A minibinder against a lobster HT1-like kinase

The binder covered a mixed surface of loops, helices and a short stretch of strand on the HT1-like serine/threonine/tyrosine-protein kinase of Homarus americanus. Aromatic and aliphatic side chains lay there among lysines and acidic residues, and the 93-residue minibinder met them mainly with its fifth and sixth strands.

Target sequence: MACRKTENFQDWVCELLPEDVTDLLQDGAEILGEGAHAIAFLVKWGNDVAVLKKAVSPSAKKFFKDEAAKMYALDGAGGIPKVLGYCPKPPAILQSFRGKLTLNHLLSEDNLICQYDLIQLGLLLGEKILEMNTKGLAHNDIKEDNIMIQGPSSRPEVSLIDLGLACEIGKSCKVSADCLHEDFPWMAPEVCRGFRTTKNSDTYSFGFVLMELIKEAPGDHPEVTKLAKKAMTKRRTDRPSLPHLLREFREIIS

Starting binder: GDVTVTARDYDDNTFTLDFEYRRPRRIGDIEILSKTIRIHFERDPDDPSNWIAYFFIFTLYRRGGKLRESRDLVIFTVTEEEKEEIIRRARAI

Modelled complex:
């Protein structure tokens, strides 16, 4: 594949031609998943693999452009896949591979659950969220489906995926939807009600996922449970900062 | 045939479609049992000629012997014509 300038990204990412997308798909591509905007394929990339996300409709063009720009700005923060190439028509993103295992899948199987220190995974997740937030983005959709796990279970790597609801902290963005919190319990109340998000909004989601990990972990974890409940403080102005919570978390598990 | 579709909560800007699969639909190692799609439209405050379409997608599925639910929120900016097409297709169900 050749790197090409694109008017949409200036000189920051290689542009893929439609034939590059076709060639990647014809060379043993494997479907990893299907979403409302895209189908994700595992494709060969040099001596390795990558993920090609191809839009299901041309109407997703703006969504793909915006997502690629956010991924590029993060430059691996949060474990977010790096952009390797972008095709504006059909809209497609070629991105680095962050594994096949979602936290959702891991928690669906007892034989996987028993292989991991789920409390340690919680800490790693918090650290990845902080990486992303430090770069100035709120994810707004941190849930088990959007967390990838790779590497040996004794030293797992955690990555966040899917920037579809992500927005710049401190700027207005269209994350608003008036939705029932019981339907989206990982989302902070302010996000569910369509209010402006803050870096503290992802802290709520961290707490929710951490509670899910605690439920599946062997033994009782009262101190980690208290920490997760602090993260899920309903009023965002009363909610502790993620850096503070992570310092406490590290002290608990040391 | 393989799916039963039920519409509920219809109005000009919000409707819900429930999909029940007669036989579970298999995708890889998961079996999809049902899906609910709620679609809600709001005028784009930055450009009133457009709409923001919110798709709330709830999928009930089985993996590794466990019953689970995915819940997704997907957002599109759409024109009036695109909004009308989405509604037309939903009503045809």
């Amino acid at each position: 594949m050749a790197c090409r300038k694109t008017e949409n990204f200036q000189d920051w990412v290689c542009e893929l031609l439609p034939e590059d997308v076709t060639d990647l798909l014809q060379d043993g591509a494997e479907i990893l998943g299907e979403g409302a905007h895209a189908i994700a394929f595992l494709v060969k990339w040099g001596n390795d693999v990558a993920v090609l996300k191809k839009a299901v409709s041309p109407s997703a063009k703006k969504f793909f452009k915006d997502e690629a720009a956010k991924m590029y700005a993060l430059d691996g923060a949060g474990g977010i896949p790096k952009v390797l190439g972008y095709c504006p028509k059909p809209p497609a993103i070629l991105q680095s591979f962050r594994g096949k295992l979602t936290l959702n899948h891991l928690l669906s199987e007892d034989n996987l659950i028993c292989q991991y220190d789920l409390i340690q995974l919680g800490l790693l997740l918090g650290e990845k969220i902080l990486e992303m937030n430090t770069k100035g983005l709120a994810h707004n959709d941190i849930k088990e489906d959007n967390i990838m796990i790779q590497g040996p279970s004794s030293r797992p790597e955690v990555s966040l995926i899917d920037l579809g609801l992500a927005c710049e902290i401190g700027k207005s963005c269209k994350v608003s939807a008036d939705c029932l919190h019981e339907d989206f319990p990982w989302m902070a109340p302010e996000v569910c009600r369509g209010f402006r998000t803050t870096k503290n909004s992802d802290t709520y989601s961290f707490g929710f996922v951490l509670m899910e990990l605690i439920k599946e972990a062997p033994g009782d974890h009262p101190e980690v449970t208290k920490l997760a409940k602090k993260a899920m403080t309903k009023r965002r102005t009363d909610r502790p900062s993620l850096p503070h919570l992570l310092r406490e978390f590290r002290e608990i598990i040391s | 045939g393989d799916v039963t579709v039920t519409a509920r909560d219809y109005d000009d800007n919000t409707f819900t479609l429930d999909f029940e699969y007669r036989r579970p639909r298999r995708i890889g190692d998961i079996e999809i049992l049902s899906k609910t799609i709620r679609i809600h439209f709001e005028r784009d405050p930055d450009d009133p000629s457009n709409w923001i379409a919110y798709f709330f997608i709830f999928t009930l599925y089985r993996r590794g012997g466990k019953l689970r639910e995915s819940r997704d929120l997907v957002i599109f900016t759409v024109t009036e014509e695109e909004k009308e097409e989405i509604i037309r297709r939903a009503r045809a169900i």

All structures and outcomes were computed, with the effect of each replacement inferred from a modelled interface rather than measured. Each mutant was made from the running best, initially the starting binder, and compared with it.

1. G28R, in a binder loop, was predicted to improve binding. Glycine had made no steady contact, whereas arginine lay against the target's Ile31, Leu32 and Lys100 and hydrogen-bonded to the Lys100 backbone. The gain may have come from these contacts or from restraining a loop that glycine had left flexible. This mutant became the running best.

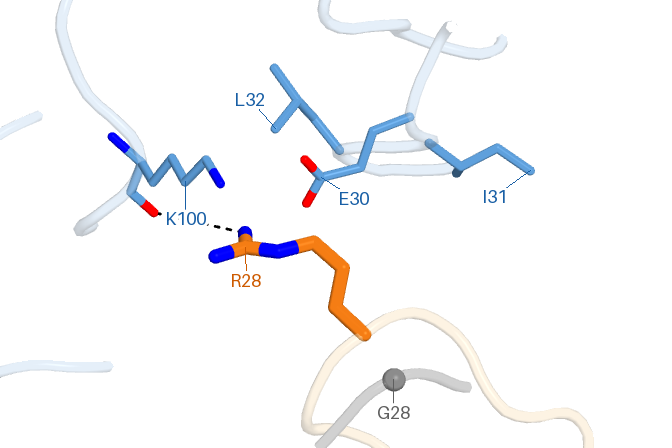
G28R, with the old side chain in gray, the new one in orange, and target residues Glu30, Ile31, Leu32 and Lys100 in blue. Each close-up shows one of several predicted models, with close polar atoms joined by dashes; the description keeps to bonds found in a majority of the models.

2. R68T, in the sixth strand, left predicted binding about the same. Arginine had rested against the target's Ser108, while the shorter threonine found no lasting partner. That contact evidently contributed little, and Arg68 was retained.

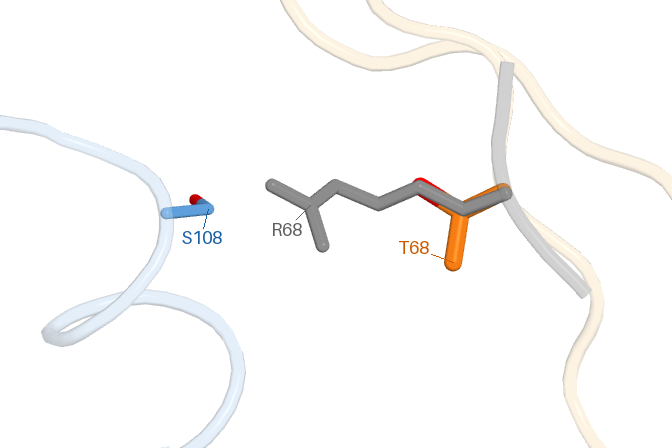
R68T beside target Ser108.

3. With D72S, also in the sixth strand, predicted binding was essentially unchanged. Aspartate had formed a salt bridge with the target's Lys143 but also sat near the like charge of its Asp145. Serine hydrogen-bonded to Lys143 instead, perhaps trading a weaker attraction for relief from repulsion. The running best kept Asp72.

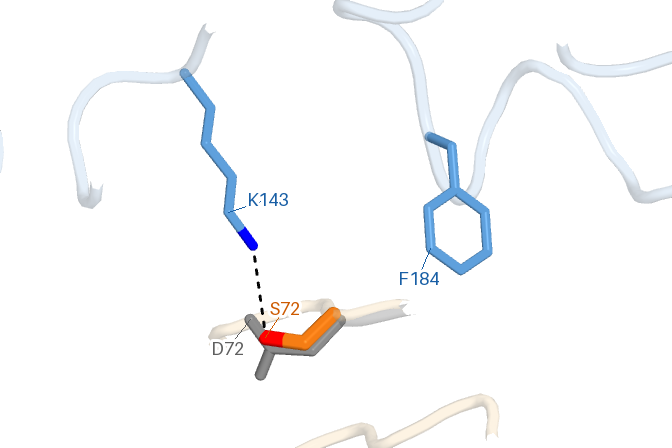
D72S with target Lys143 and Phe184.

4. I57M, in the fifth strand, was predicted to impair binding and was discarded. Isoleucine had lain against the target's Ala36, and methionine reached Gly35 as well. Elsewhere new hydrogen bonds appeared, but the binder's Arg28 lost target Ile31 and its Arg63 lost a hydrogen bond to target Asn104. The longer, more flexible side chain may have shifted how the binder sat.

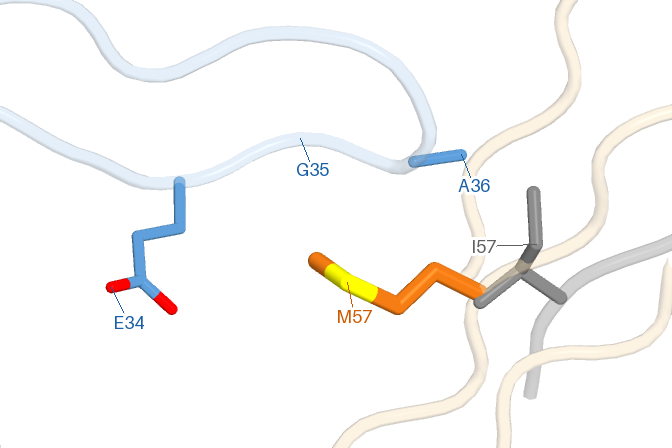
I57M near target Glu34, Gly35 and Ala36.

5. The third-strand replacement I27H impaired predicted binding. Isoleucine had leaned on the target's Glu34, whereas histidine made no steady contact, and the salt bridge from binder Arg25 to Glu34 also disappeared. A flat, polar ring probably fitted this edge less well than a branched aliphatic group. Contacts gained elsewhere did not compensate, and Ile27 stayed.

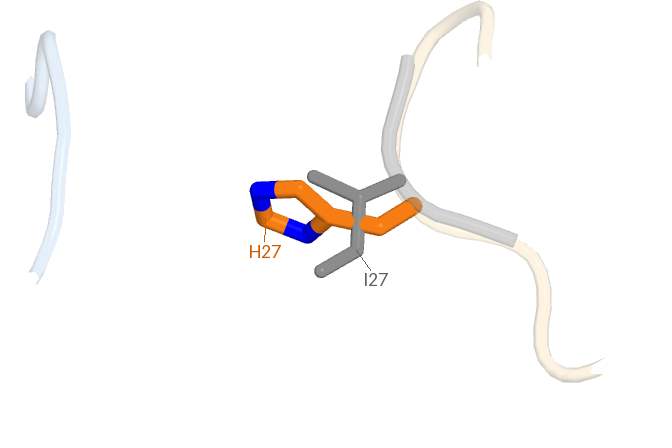
I27H, with the old binder laid onto the new pose and no target residue close enough to be drawn.

6. D72K reversed a charge in the sixth strand and was predicted to impair binding. The salt bridge to target Lys143 was lost, and the new lysine only grazed that residue and Phe184. Binder Ile27 and Arg28 lost contacts too. Since serine had been tolerated, the likelier cause was placing a long, positive side chain beside Lys143 rather than removing the acid. The mutant was dropped.

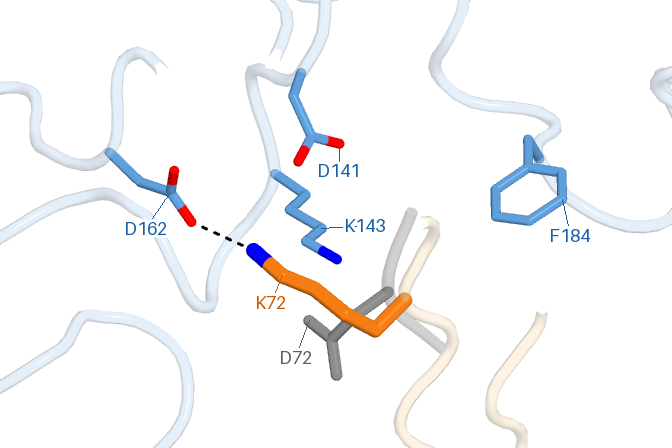
D72K among target Asp141, Lys143, Asp162 and Phe184.

7. L73I, at the next position in that strand, made no appreciable difference to predicted binding. Leucine had sat in a hydrophobic patch formed by the target's Leu165, Val175 and Phe184. Isoleucine kept Leu165 and Phe184 and exchanged Val175 for Met187, presumably burying a similar nonpolar surface. Leu73 remained.

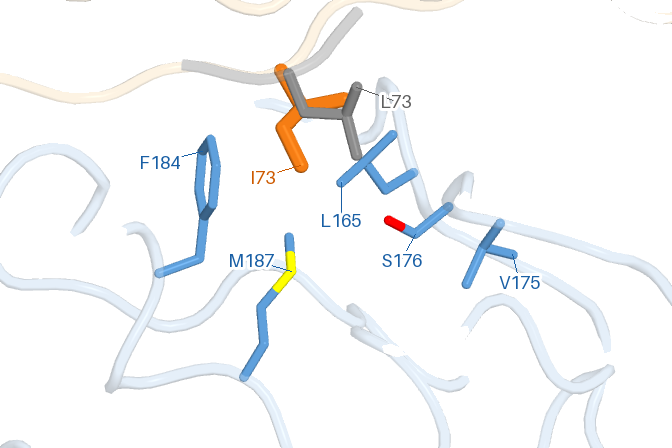
L73I with target Leu165, Val175, Ser176, Phe184 and Met187.

8. Predicted binding also held level with L73M, which was not adopted. Methionine retained the target's Val175 and Phe184 and met Cys179 in place of Leu165, while other contacts were gained and lost across the interface. The patch appeared to accept aliphatic side chains of similar size, whatever their branching.

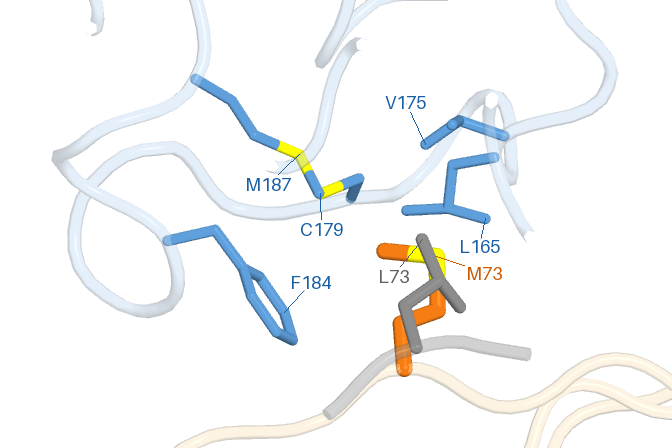
L73M with target Leu165, Val175, Cys179, Phe184 and Met187.

9. S70Y, in the sixth strand, was predicted to impair binding. Serine had scarcely reached the target's Asp145, and tyrosine pressed against it. Salt bridges formed elsewhere, but binder Arg63 lost its hydrogen bond to target Asn104. The ring may have screened a carboxylate from water without offering it a polar partner. Ser70 was kept.

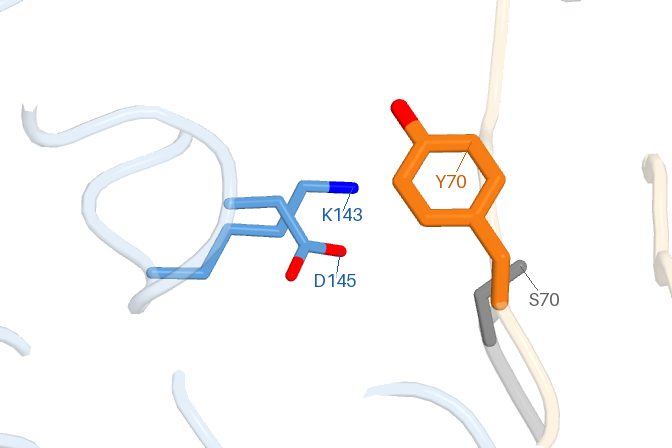
S70Y beside target Lys143 and Asp145.

10. Y54N, in the fifth strand, was predicted to improve binding. Tyrosine had lain against the target's Val175 and Ser176 and hydrogen-bonded to its Lys174 backbone. Asparagine preserved these contacts and added a hydrogen bond to the Ser176 backbone. In addition, binder Arg38 formed a salt bridge with target Asp178, and binder Glu42 and Ile52 met target Ser176 and Lys174, respectively. The compact amide probably let the strands settle closer to this target loop. Y54N joined G28R in the running best.

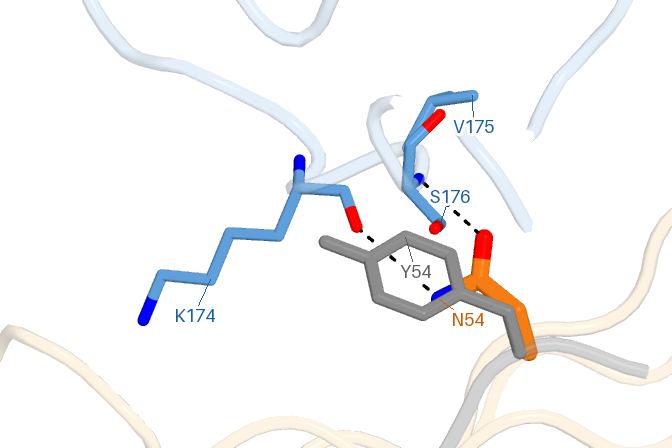
Y54N alongside target Lys174, Val175 and Ser176.

11. For F19I, in the second strand, the prediction was impaired binding, so Phe19 stayed. Neither side chain made steady contact with the target, and direct contacts do not explain the result. Changes elsewhere, including the parting of binder Arg28 from target Leu32 and of binder Glu42 from target Ser176, suggested an indirect effect through the binder's own fold.

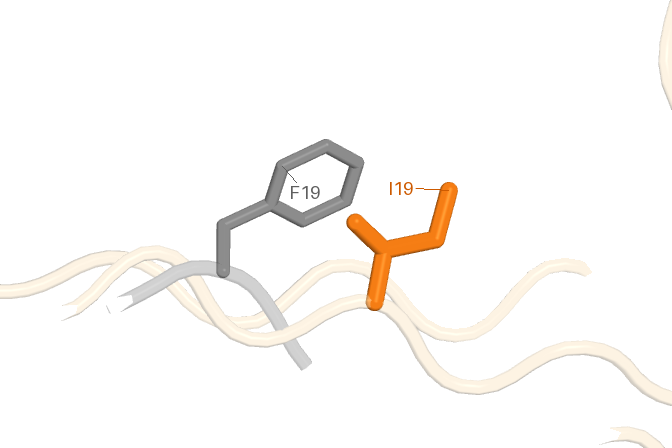
F19I, with the old binder superimposed on the new pose and no target residue near enough to be drawn.

12. V74F, in the sixth strand, was predicted to impair binding severely. Valine had fitted against the target's His37 and Phe63. Phenylalanine kept His37 but met Ala36 instead of Phe63, and binder Ile27 and Arg63 lost their contacts with target Glu34 and Asn104. The ring was probably too large for the space that valine filled. The replacement was rejected.

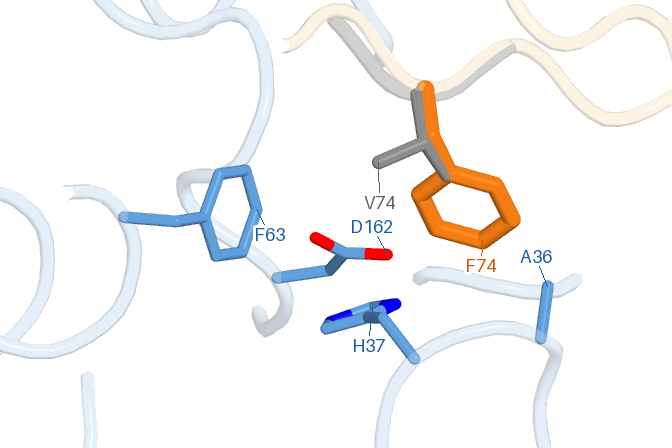
V74F among target Ala36, His37, Phe63 and Asp162.

13. The neighbouring replacement I75Y greatly impaired predicted binding and was set aside. Isoleucine had covered the target's Leu165 and Val175, while tyrosine touched Leu165 and Lys174. Binder Asn54 lost its hydrogen bonds to the backbone of target Lys174 and Ser176, and binder Ile52 came away from Lys174. The bulky phenol seemed to disturb the fit between this target loop and the fifth strand.

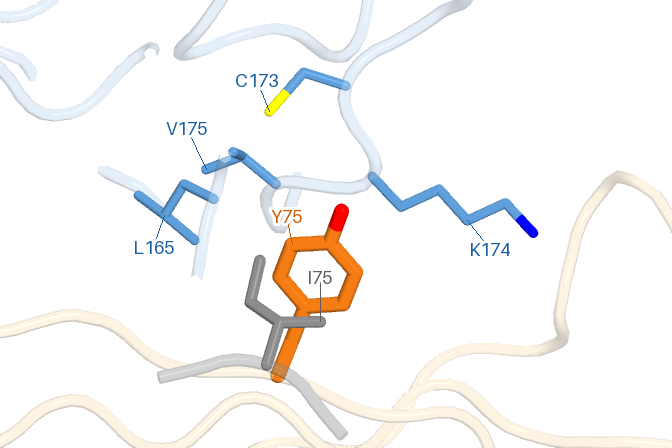
I75Y with target Leu165, Cys173, Lys174 and Val175.

14. I75V had little effect on predicted binding. Valine maintained isoleucine's contacts with the target's Leu165 and Val175 and also touched Lys174. A slightly smaller branched side chain apparently served the same purpose without the crowding inferred for tyrosine. The running best retained Ile75.

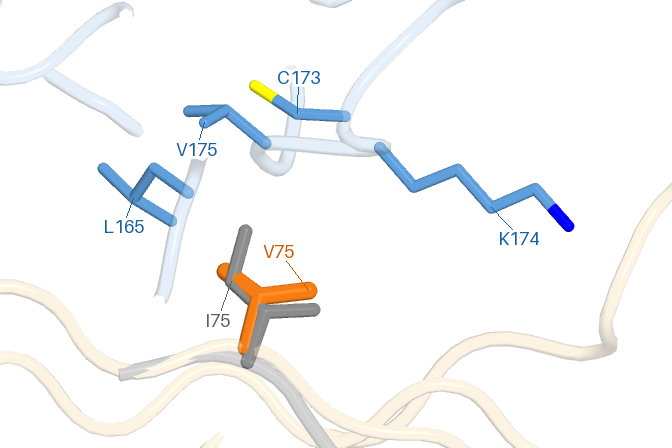
I75V with target Leu165, Cys173, Lys174 and Val175.

15. D72S, now made in the presence of Asn54, again left predicted binding about where it was. As before, a hydrogen bond to the target's Lys143 took the place of the salt bridge, suggesting that a small, neutral polar partner sufficed. Asp72 was carried forward.

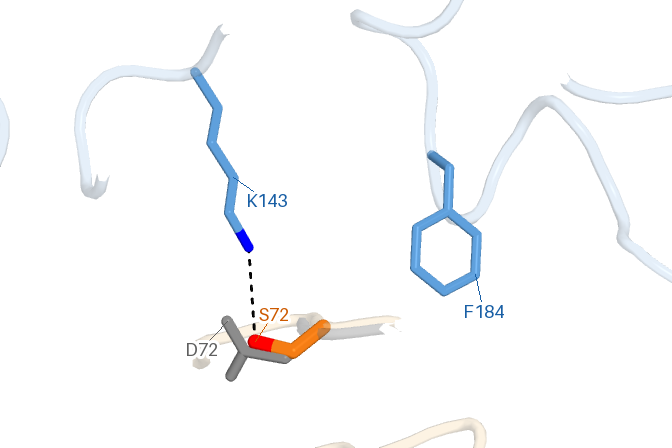
D72S beside target Lys143 and Phe184.

16. E82Q, in the binder's first helix, was predicted to be neutral for binding and was not kept. Glutamate had only brushed the target's Ser59, and glutamine made no persistent contact. The charge probably mattered little so close to the rim of the interface.

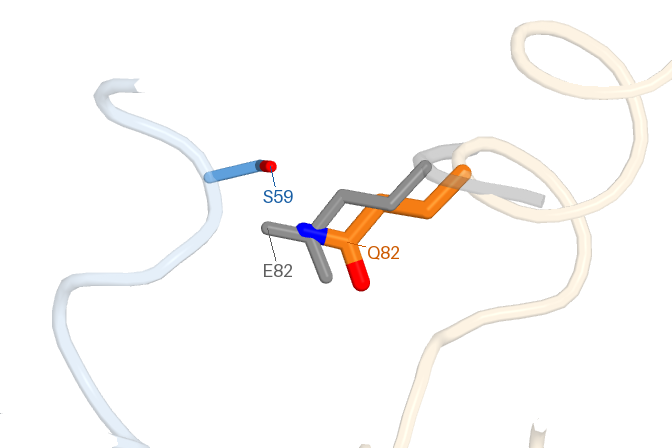
E82Q near target Ser59.

17. The loop replacement R28A left predicted binding much the same. Arginine had rested on the target's Leu32 and hydrogen-bonded to its Lys100 backbone, while alanine merely skimmed Ile31 and Leu32. The earlier gain from G28R may therefore have owed more to removing glycine than to adding arginine. Alternatively, the losses may have been offset as binder Asp29 moved away from the like charge of target Glu109. Arg28 stayed.

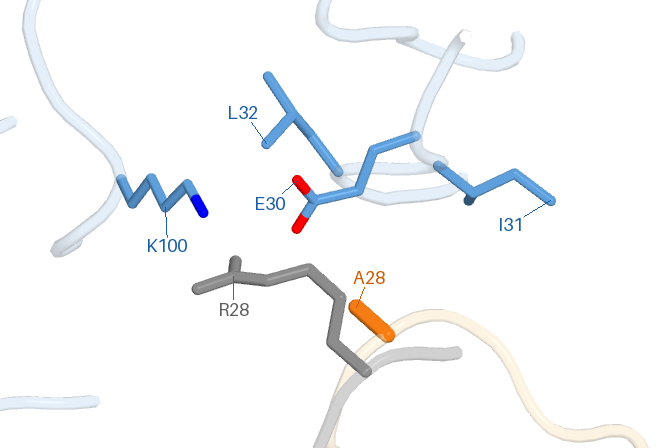
R28A with target Glu30, Ile31, Leu32 and Lys100.

The best design overall was mutant 10, which carried G28R and Y54N. It was predicted to bind far better than the starting binder, and its interface was modelled with confidence.

Final binder: GDVTVTARDYDDNTFTLDFEYRRPRRIRDIEILSKTIRIHFERDPDDPSNWIANFFIFTLYRRGGKLRESRDLVIFTVTEEEKEEIIRRARAI

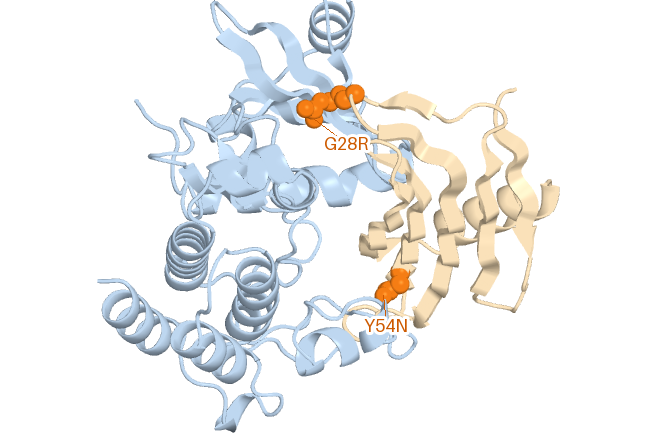
The whole final complex, with the target in pale blue, the binder in pale orange, and the side chains introduced by G28R and Y54N as orange spheres.

The predictions favored a nonpolar centre built from modestly sized side chains on the binder's sixth strand. Position 73 accepted leucine, isoleucine or methionine against the patch around target Phe184. Position 74 suited valine against target His37 and Phe63, and position 75 took isoleucine or valine against target Leu165 and Val175. Binder Phe56, Phe58 and Phe76 added aromatic contacts, although they were never varied.

Around that centre, the favored binder had a compact amide at position 54 to hydrogen-bond with the backbone of target Lys174 and Ser176, and aspartate or serine at position 72 facing target Lys143. Isoleucine was preferred at positions 27 and 57, beside target Glu34 and Ala36, respectively. At position 28 arginine was favored over glycine, and alanine did about as well as arginine. The charges at binder positions 68 and 82 appeared dispensable.

The predictions weighed most heavily against aromatic rings at binder positions 74 and 75. They also disfavored tyrosine at 70, lysine at 72, histidine at 27, methionine at 57 and, away from the interface, isoleucine in place of Phe19. At the positions varied along the fifth and sixth strands, close fit appeared to count for more than added bulk.